Mutating a minibinder against Streptomyces carboxymuconolactone decarboxylase

The target was carboxymuconolactone decarboxylase from an unclassified Streptomyces.

Target sequence: MSARTAAAVALLKESPETLDGFLKLSAIFESTTLDPHSRETVVLTVAERHQCHLCVDMHEAKMAALGPAPDAERLAAVRTFTLRVLASSGAVSDEDLAAFAKAGYTRRNALEVVLGVGTYTLSTFANRLTRAA

Starting binder: DEEEDEEDDLLIEYLLMTLEFYAEAMASPSVSRPARRDAARQYRQTRRALRTVRRRKRRRRRRAQ

A model of the two together, with the target as the first chain:
């Protein structure tokens, strides 16, 4: 394992509360009502927005391993909604919510996007912090 | 393509660290049973991603020979 990869693991282990929090959040996100392609789209969008290139590469590989998505327009909608959440710090417009709903997502899904944003901001920042060090 | 090989090498190391991370979650007594089951799922997903990356690296190397 490279020194950079080992440093990221060591940082998370040196704060066991951070490790525990991430594990719990990631487990809950994986059990949400978002489909696997939608979940990976949220995570990929967060990684791209926070400029974690290895996170992006990993989640692109995970997306490819899921196989082709059945509805590219639906995934574009959840990507757009995720970007609106990030850009507004959660204060999305009624129009954003309506567009998300029109794409077939629920109000529960909107909150699950927020969960994914929080979970993967945590991991993305941790990975970037250790690479900057 | 040497740059793509280096990028894939870094990604492989990151995926291996991610596998270790989920393996620790699966074994942790402080993680609930449903969460350990989810960690096992994520471990398998990450293994599939790792195989995908390794396969494309092997194909690229064969073409270069």
């Amino acid at each position: 394992m490279s020194a950079r990869t080992a440093a990221a693991v060591a940082l998370l282990k040196e704060s066991p509360e951070t490790l525990d929090g991430f594990l719990k959040l990631s487990a809950i996100f994986e059990s949400t009502t978002l489909d696997p392609h939608s979940r990976e789209t949220v995570v990929l969008t967060v990684a791209e927005r926070h400029q974690c290139h290895l996170c992006v590469d990993m989640h692109e590989a995970k997306m490819a391993a899921l196989g082709p998505a059945p509805d590219a327009e639906r995934l574009a909608a959840v990507r757009t909604f995720t970007l609106r959440v990030l850009a507004s710090s959660g204060a999305v417009s009624d129009e954003d919510l309506a567009a998300f709903a029109k794409a077939g997502y629920t109000r529960r899904n909107a909150l699950e996007v927020v969960l994914g944003v929080g979970t993967y901001t945590l991991s993305t920042f941790a990975n970037r912090l250790t690479r900057a060090a | 393509d040497e740059e793509e090989d280096e990028e894939d090498d870094l990604l492989i190391e990151y995926l291996l660290m991610t596998l270790e991370f989920y393996a620790e979650a699966m074994a942790s007594p402080s993680v609930s049973r449903p969460a350990r089951r989810d960690a096992a799922r994520q471990y398998r997903q990450t293994r599939r991603a790792l195989r995908t990356v390794r396969r494309r690296k092997r194909r690229r190397r064969r073409r270069a020979q």

Every structure and every effect on binding described here came from computation, not from an experiment.

1. With Q42R, predicted binding to the target was worse. In the binder's second helix, Q42 had rested against target E30. Arginine might seem a natural partner for that glutamate, but the variant could not be placed reliably on the target, leaving no contacts to explain the loss. The starting binder remained the parent sequence.

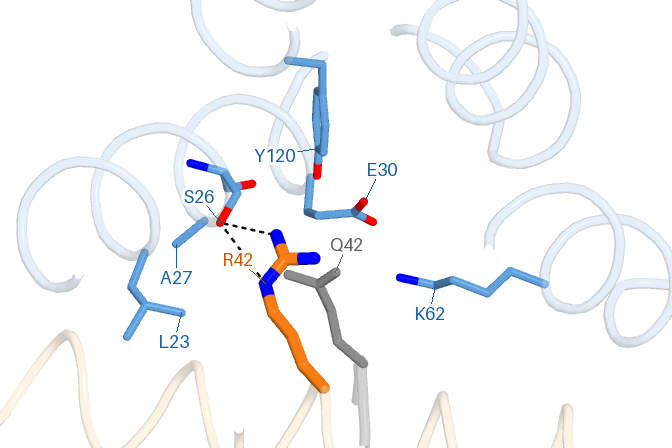
Q42R near target E30 and K62, with the old side chain in gray, the new one in orange and target residues in blue. Here and below, any dashes link polar atoms that lie close in one sampled model; the discussion ignores those that don't recur across predictions.

2. The D38N variant, modelled with the target, appeared to be a much stronger binder. D38, also in the second helix, had lain against target A27 and E30. Asparagine kept the A27 contact and hydrogen-bonded to target S26 and the backbone of L23. It probably helped by removing a negative charge beside E30 and supplying a hydrogen-bond donor of similar size. D38N joined the parent sequence.

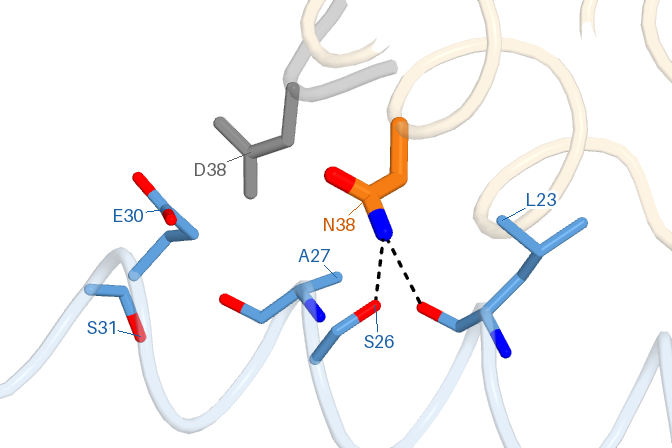
D38N with target L23, S26, A27 and E30.

3. For E13Y, Y14M and S32H together, the prediction was severely impaired binding. In the first helix, E13 had hydrogen-bonded to target S2 and T5, while Y14 had packed against target L54, M58, A132 and A133 and hydrogen-bonded to N127. The loop residue S32 had bonded to target D20. No dependable complex emerged, and the blame could not be divided among the mutations. All were discarded.

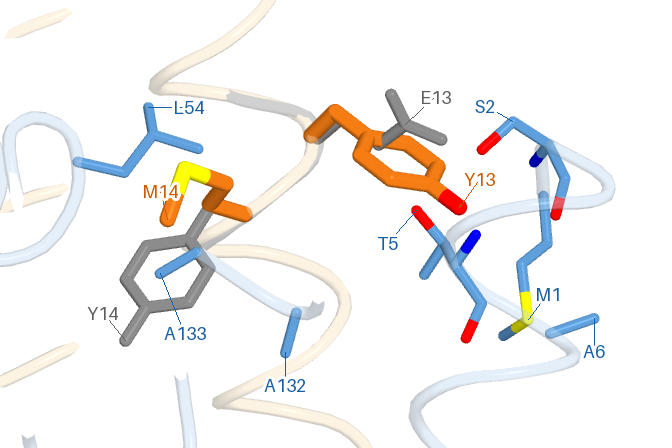
Y14M and E13Y, laid onto the earlier design's pose, near target S2, T5, L54 and A132.

4. The L10E variant was predicted to bind less tightly than the parent sequence. L10, in the first helix, had only grazed target R4 and L54. Glutamate packed against L54 without forming a salt bridge to R4, and binder E13 lost its hydrogen bonds to target S2 and T5. A charge beside a hydrophobic residue, with nothing to pair with, was a plausible cost. Leucine stayed.

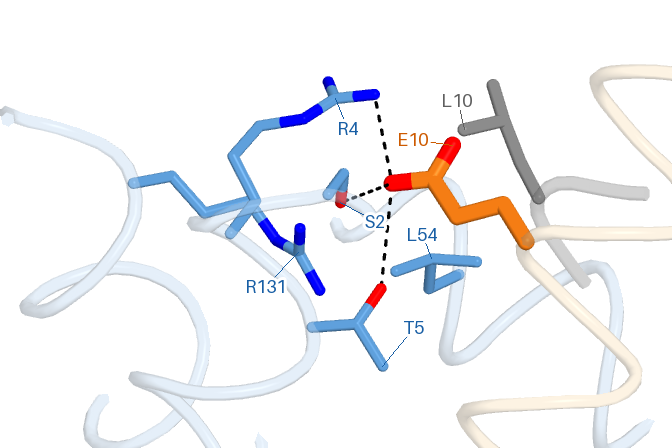
L10E with target S2, R4, T5 and L54.

5. The expected effect of Y14F on affinity was beneficial. Removing the hydroxyl cost the hydrogen bond to target N127, but the ring still packed against L54, M58, N127, A132 and A133, and now reached C55 too. This largely nonpolar site seemed to suit a plain aromatic ring better than one carrying a polar tip. Y14F was carried forward, even though binder S32 also lost its bonds to target D20.

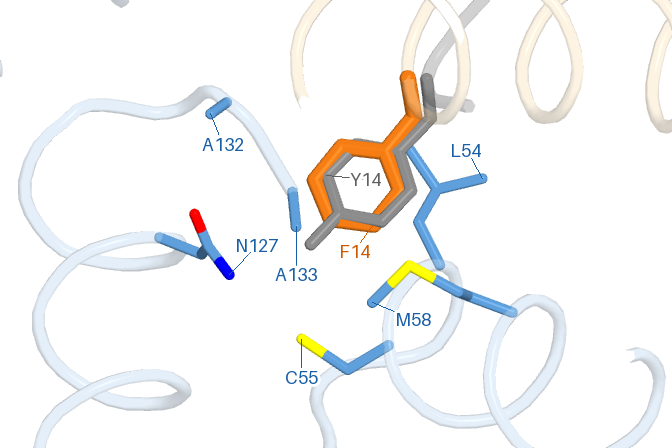
Y14F among target L54, C55, M58, N127, A132 and A133.

6. According to the model, the mutant combining E13S, L15F and A49V should bind far less avidly than the parent sequence. E13 had bonded to target S2 and T5, L15 had touched target M58, and A49, in the second helix, had fitted against target A61 and K62. The variant had no trustworthy bound position. Serine may have been too short, or either larger residue may have crowded the interface. None was kept.

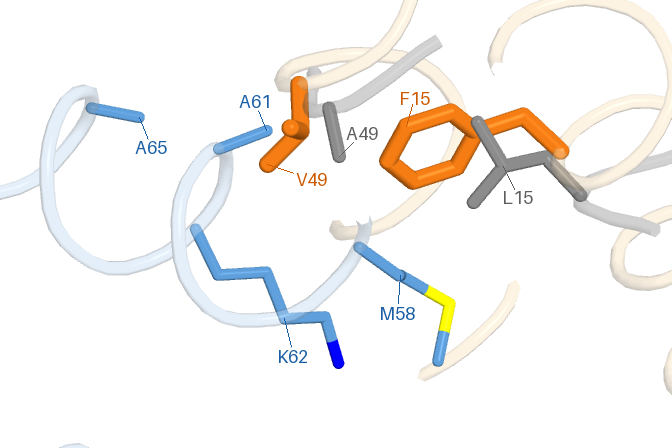
A49V and L15F near target M58, A61, K62 and A65.

7. Under E13V, F21V and N38V, computed binding was much worse. Valine could not reproduce the side-chain hydrogen bonds of E13 to target S2 and T5, or of N38 to target L23 and S26. It also offered less surface than F21, which had lain on target V9, L12 and K13. The model found no convincing arrangement, and any of these losses could have been responsible. The parent sequence stood.

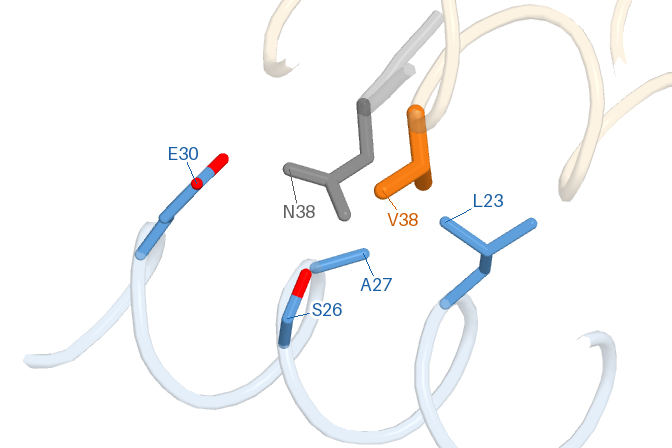
N38V beside target L23, S26, A27 and E30.

8. L10E, now modelled in the parent sequence carrying F14, appeared to give a far weaker binder. Glutamate again packed on target L54, which leucine had only brushed. This time binder F14 lost target A132 and A133, and E13 no longer packed on target T5. In both backgrounds, then, the mutation seemed to disturb more important neighbours along the helix. It was dropped again.

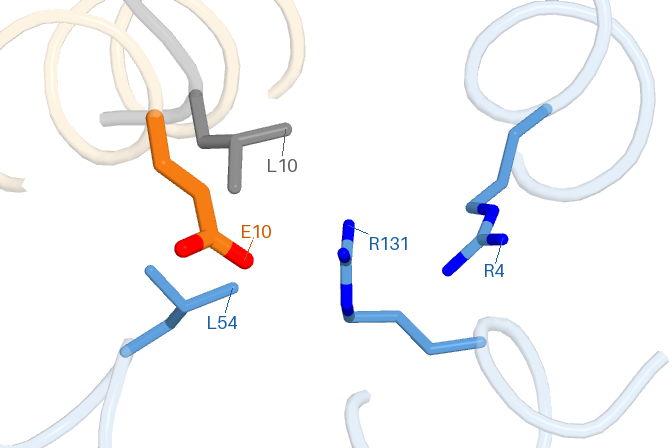
L10E with target R4, L54 and R131.

9. The model indicated impaired binding for E7R. E7, early in the first helix, had made no consistent contact with the target, whereas arginine formed a salt bridge with target D57. Elsewhere, binder Y22 lost target F22 and binder A39 gained target L23. These contacts did not explain the decline, but they showed that a new salt bridge need not improve a prediction. E7 was retained.

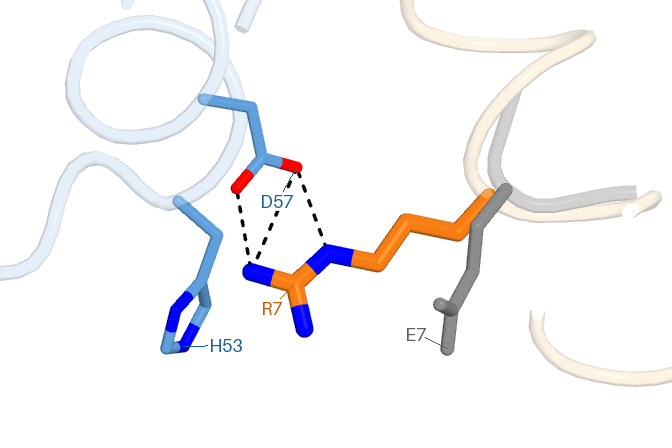
E7R near target H53 and D57.

10. The variant with F14Y, M17A and T46I was predicted to bind less tightly than the parent sequence. Tyrosine regained the hydrogen bond to target N127 but lost C55, A132 and A133. M17 had covered target T5, V9 and A132, while alanine touched only M1. In the second helix, I46 exchanged threonine's hydrogen bond to target K62 for packing on M58 and K62. Thinner packing along the first helix was a likely cause, though no mutation was isolated here. The set was discarded.

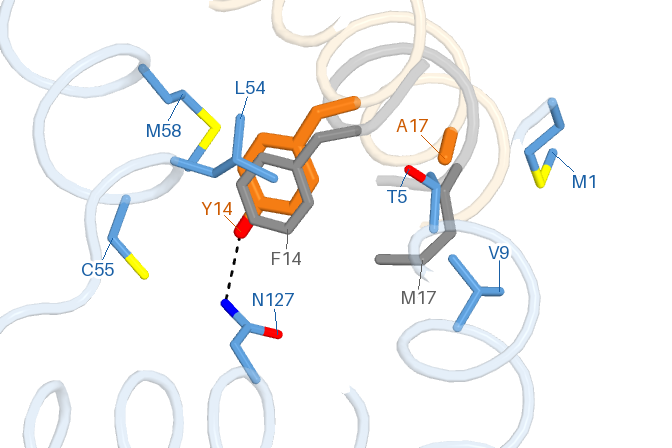
F14Y and M17A with target M1, T5, V9, L54, C55, M58 and N127.

11. Together, Q45R, T52I and R63A, all in the second helix, had a beneficial effect on expected affinity. T52 had lacked any lasting contact, but isoleucine packed against target A64 and A65, a small nonpolar patch well matched to it. Position 45 only skimmed target E30 and K62 before and after, and position 63 had no regular partner either way. T52I was the most plausible contributor, although it was not tested alone. All three entered the parent sequence.

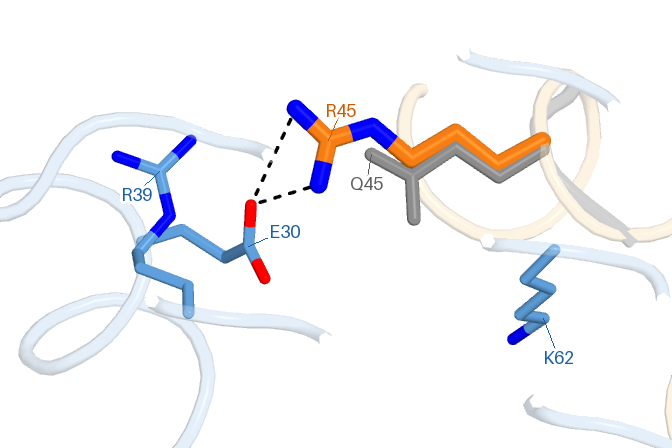
Q45R near target E30, R39 and K62.

12. The mutant carrying T18H, R45E and R51Q was expected to bind about as avidly as the parent sequence. Histidine packed on target M58 as T18 had, and position 51 still made no stable contact. E45 put a negative charge near target E30, while binder E13 gained a salt bridge to target R4 and binder Q42 a hydrogen bond to target K62. Either these changes mattered little or they cancelled out. The parent sequence was unchanged.

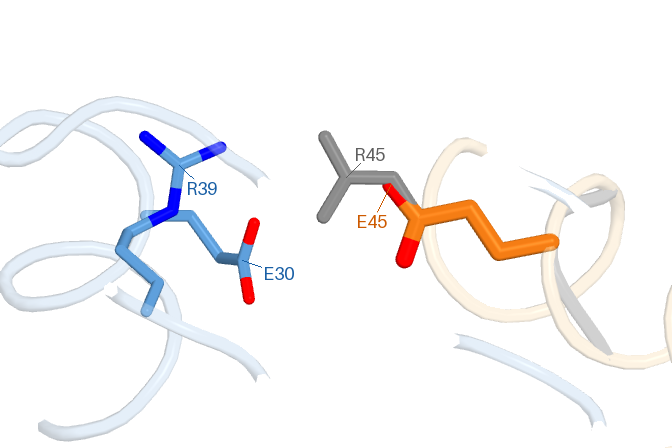
R45E near target E30 and R39.

13. With R45Q, predicted binding was essentially unaffected. Glutamine, like arginine, made only glancing contact with target E30 and K62. This reversal suggested that Q45R had contributed little in variant 11, leaving T52I, R63A or both to account for that gain. R45 stayed.

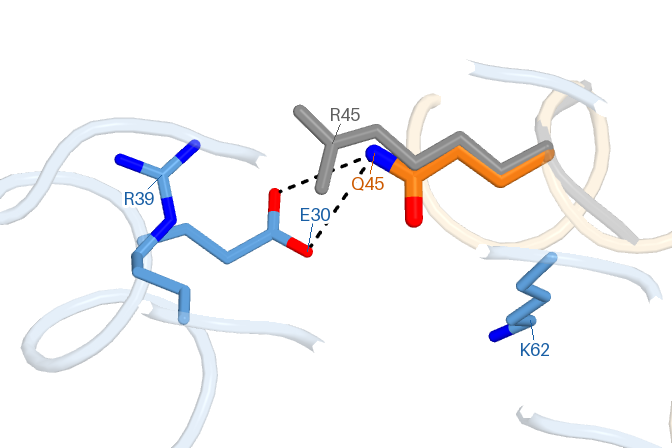
R45Q with target E30, R39 and K62.

14. The modelled L11F variant looked like a much weaker binder. L11, in the first helix, had packed against target D57 and M58, and with phenylalanine the complex could not be predicted with confidence. The site probably had room for leucine but not for a larger, rigid ring. L11 was kept.

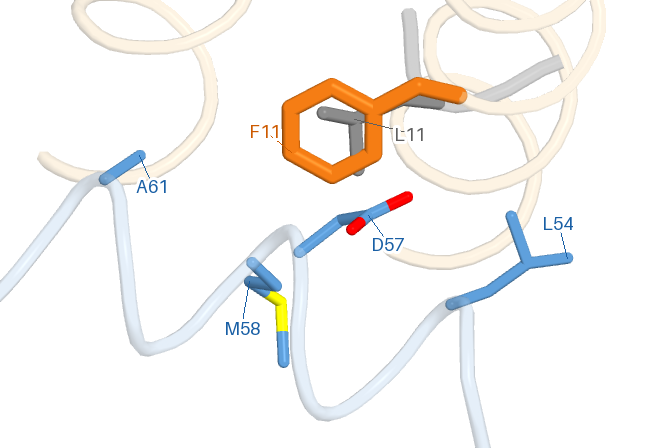
L11F near target L54, D57, M58 and A61.

15. For F14V, the calculation pointed to greatly impaired binding. The phenylalanine ring had reached from target L54, C55 and M58 across to N127, A132 and A133, and the valine variant gave no reliable complex. Being hydrophobic was apparently not enough, as a short, branched side chain could hardly span that site. The mutation was dropped.

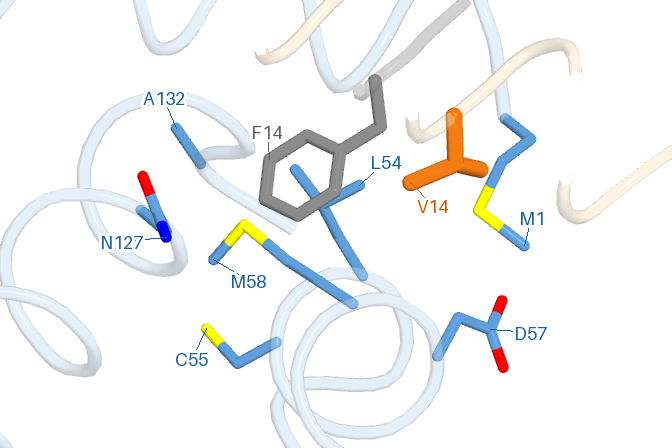
F14V among target L54, C55, M58, N127 and A132.

16. The F14Y variant was predicted to bind less tightly than the parent sequence. Tyrosine restored the hydrogen bond to target N127 and kept most of the ring's packing, but lost C55. Binder T18 also lost target M58, and binder R48 lost target A65. As variant 5 had suggested, the hydroxyl seemed to cost more in fit than its hydrogen bond returned. F14 remained.

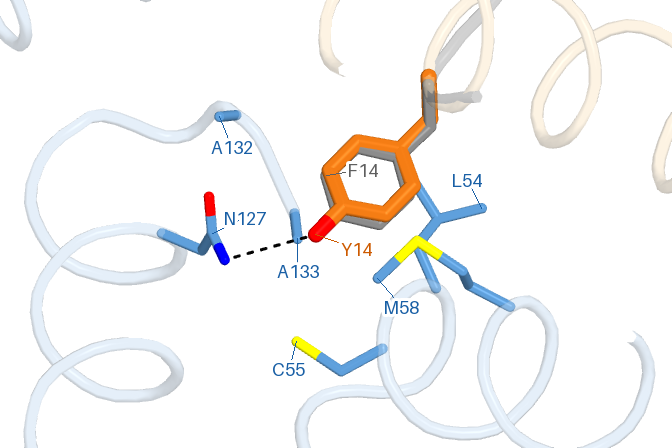
F14Y with target L54, C55, M58, N127, A132 and A133.

The best design was variant 11, which carried Y14F, D38N, Q45R, T52I and R63A. It was predicted to bind far better than the starting binder, with a confidently modelled interface.

Final binder: DEEEDEEDDLLIEFLLMTLEFYAEAMASPSVSRPARRNAARQYRRTRRALRIVRRRKRRRRRAAQ

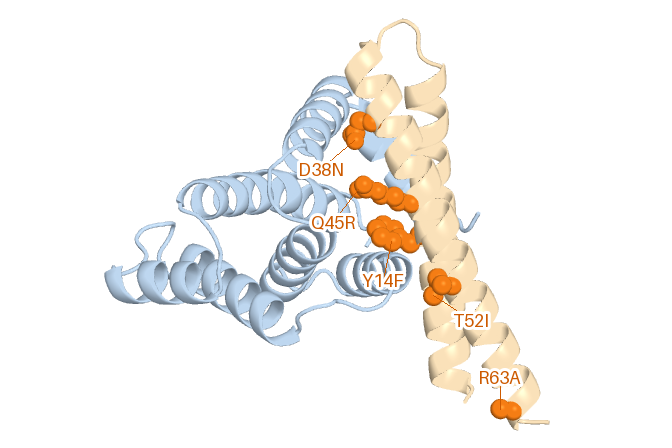
The whole final complex, with the target in pale blue, the binder in pale orange and side chains that differ from the start as orange spheres.

Along the binder's first helix, the predictions favored close nonpolar packing. Position 14 did best as phenylalanine, in the site formed by target L54, C55, M58, N127, A132 and A133, and position 11 preferred leucine to phenylalanine against target D57 and M58. L15 and T18 also covered target M58, M17 lay on target T5 and V9, and F21, Y22 and A25 covered target L12, L19 and L23. E13 bonded to target S2 and T5, and E24 paired with target K13. None of these supporting residues was changed alone, so their requirements were less certain.

On the second helix, the clearest preference was for a neutral hydrogen-bonding asparagine at 38, beside target S26 and A27. The best model also had T46 bonded to target K62, R48 bonded to the backbone of target A65, a small A49 against target A61 and K62, and a hydrophobic I52 on target A64 and A65. Position 45 accepted glutamine or arginine equally.

The predictions argued against aspartate at 38, glutamate at 10, phenylalanine at 11, tyrosine or valine at 14, and arginine at 7 or 42, even with an acidic target residue close by.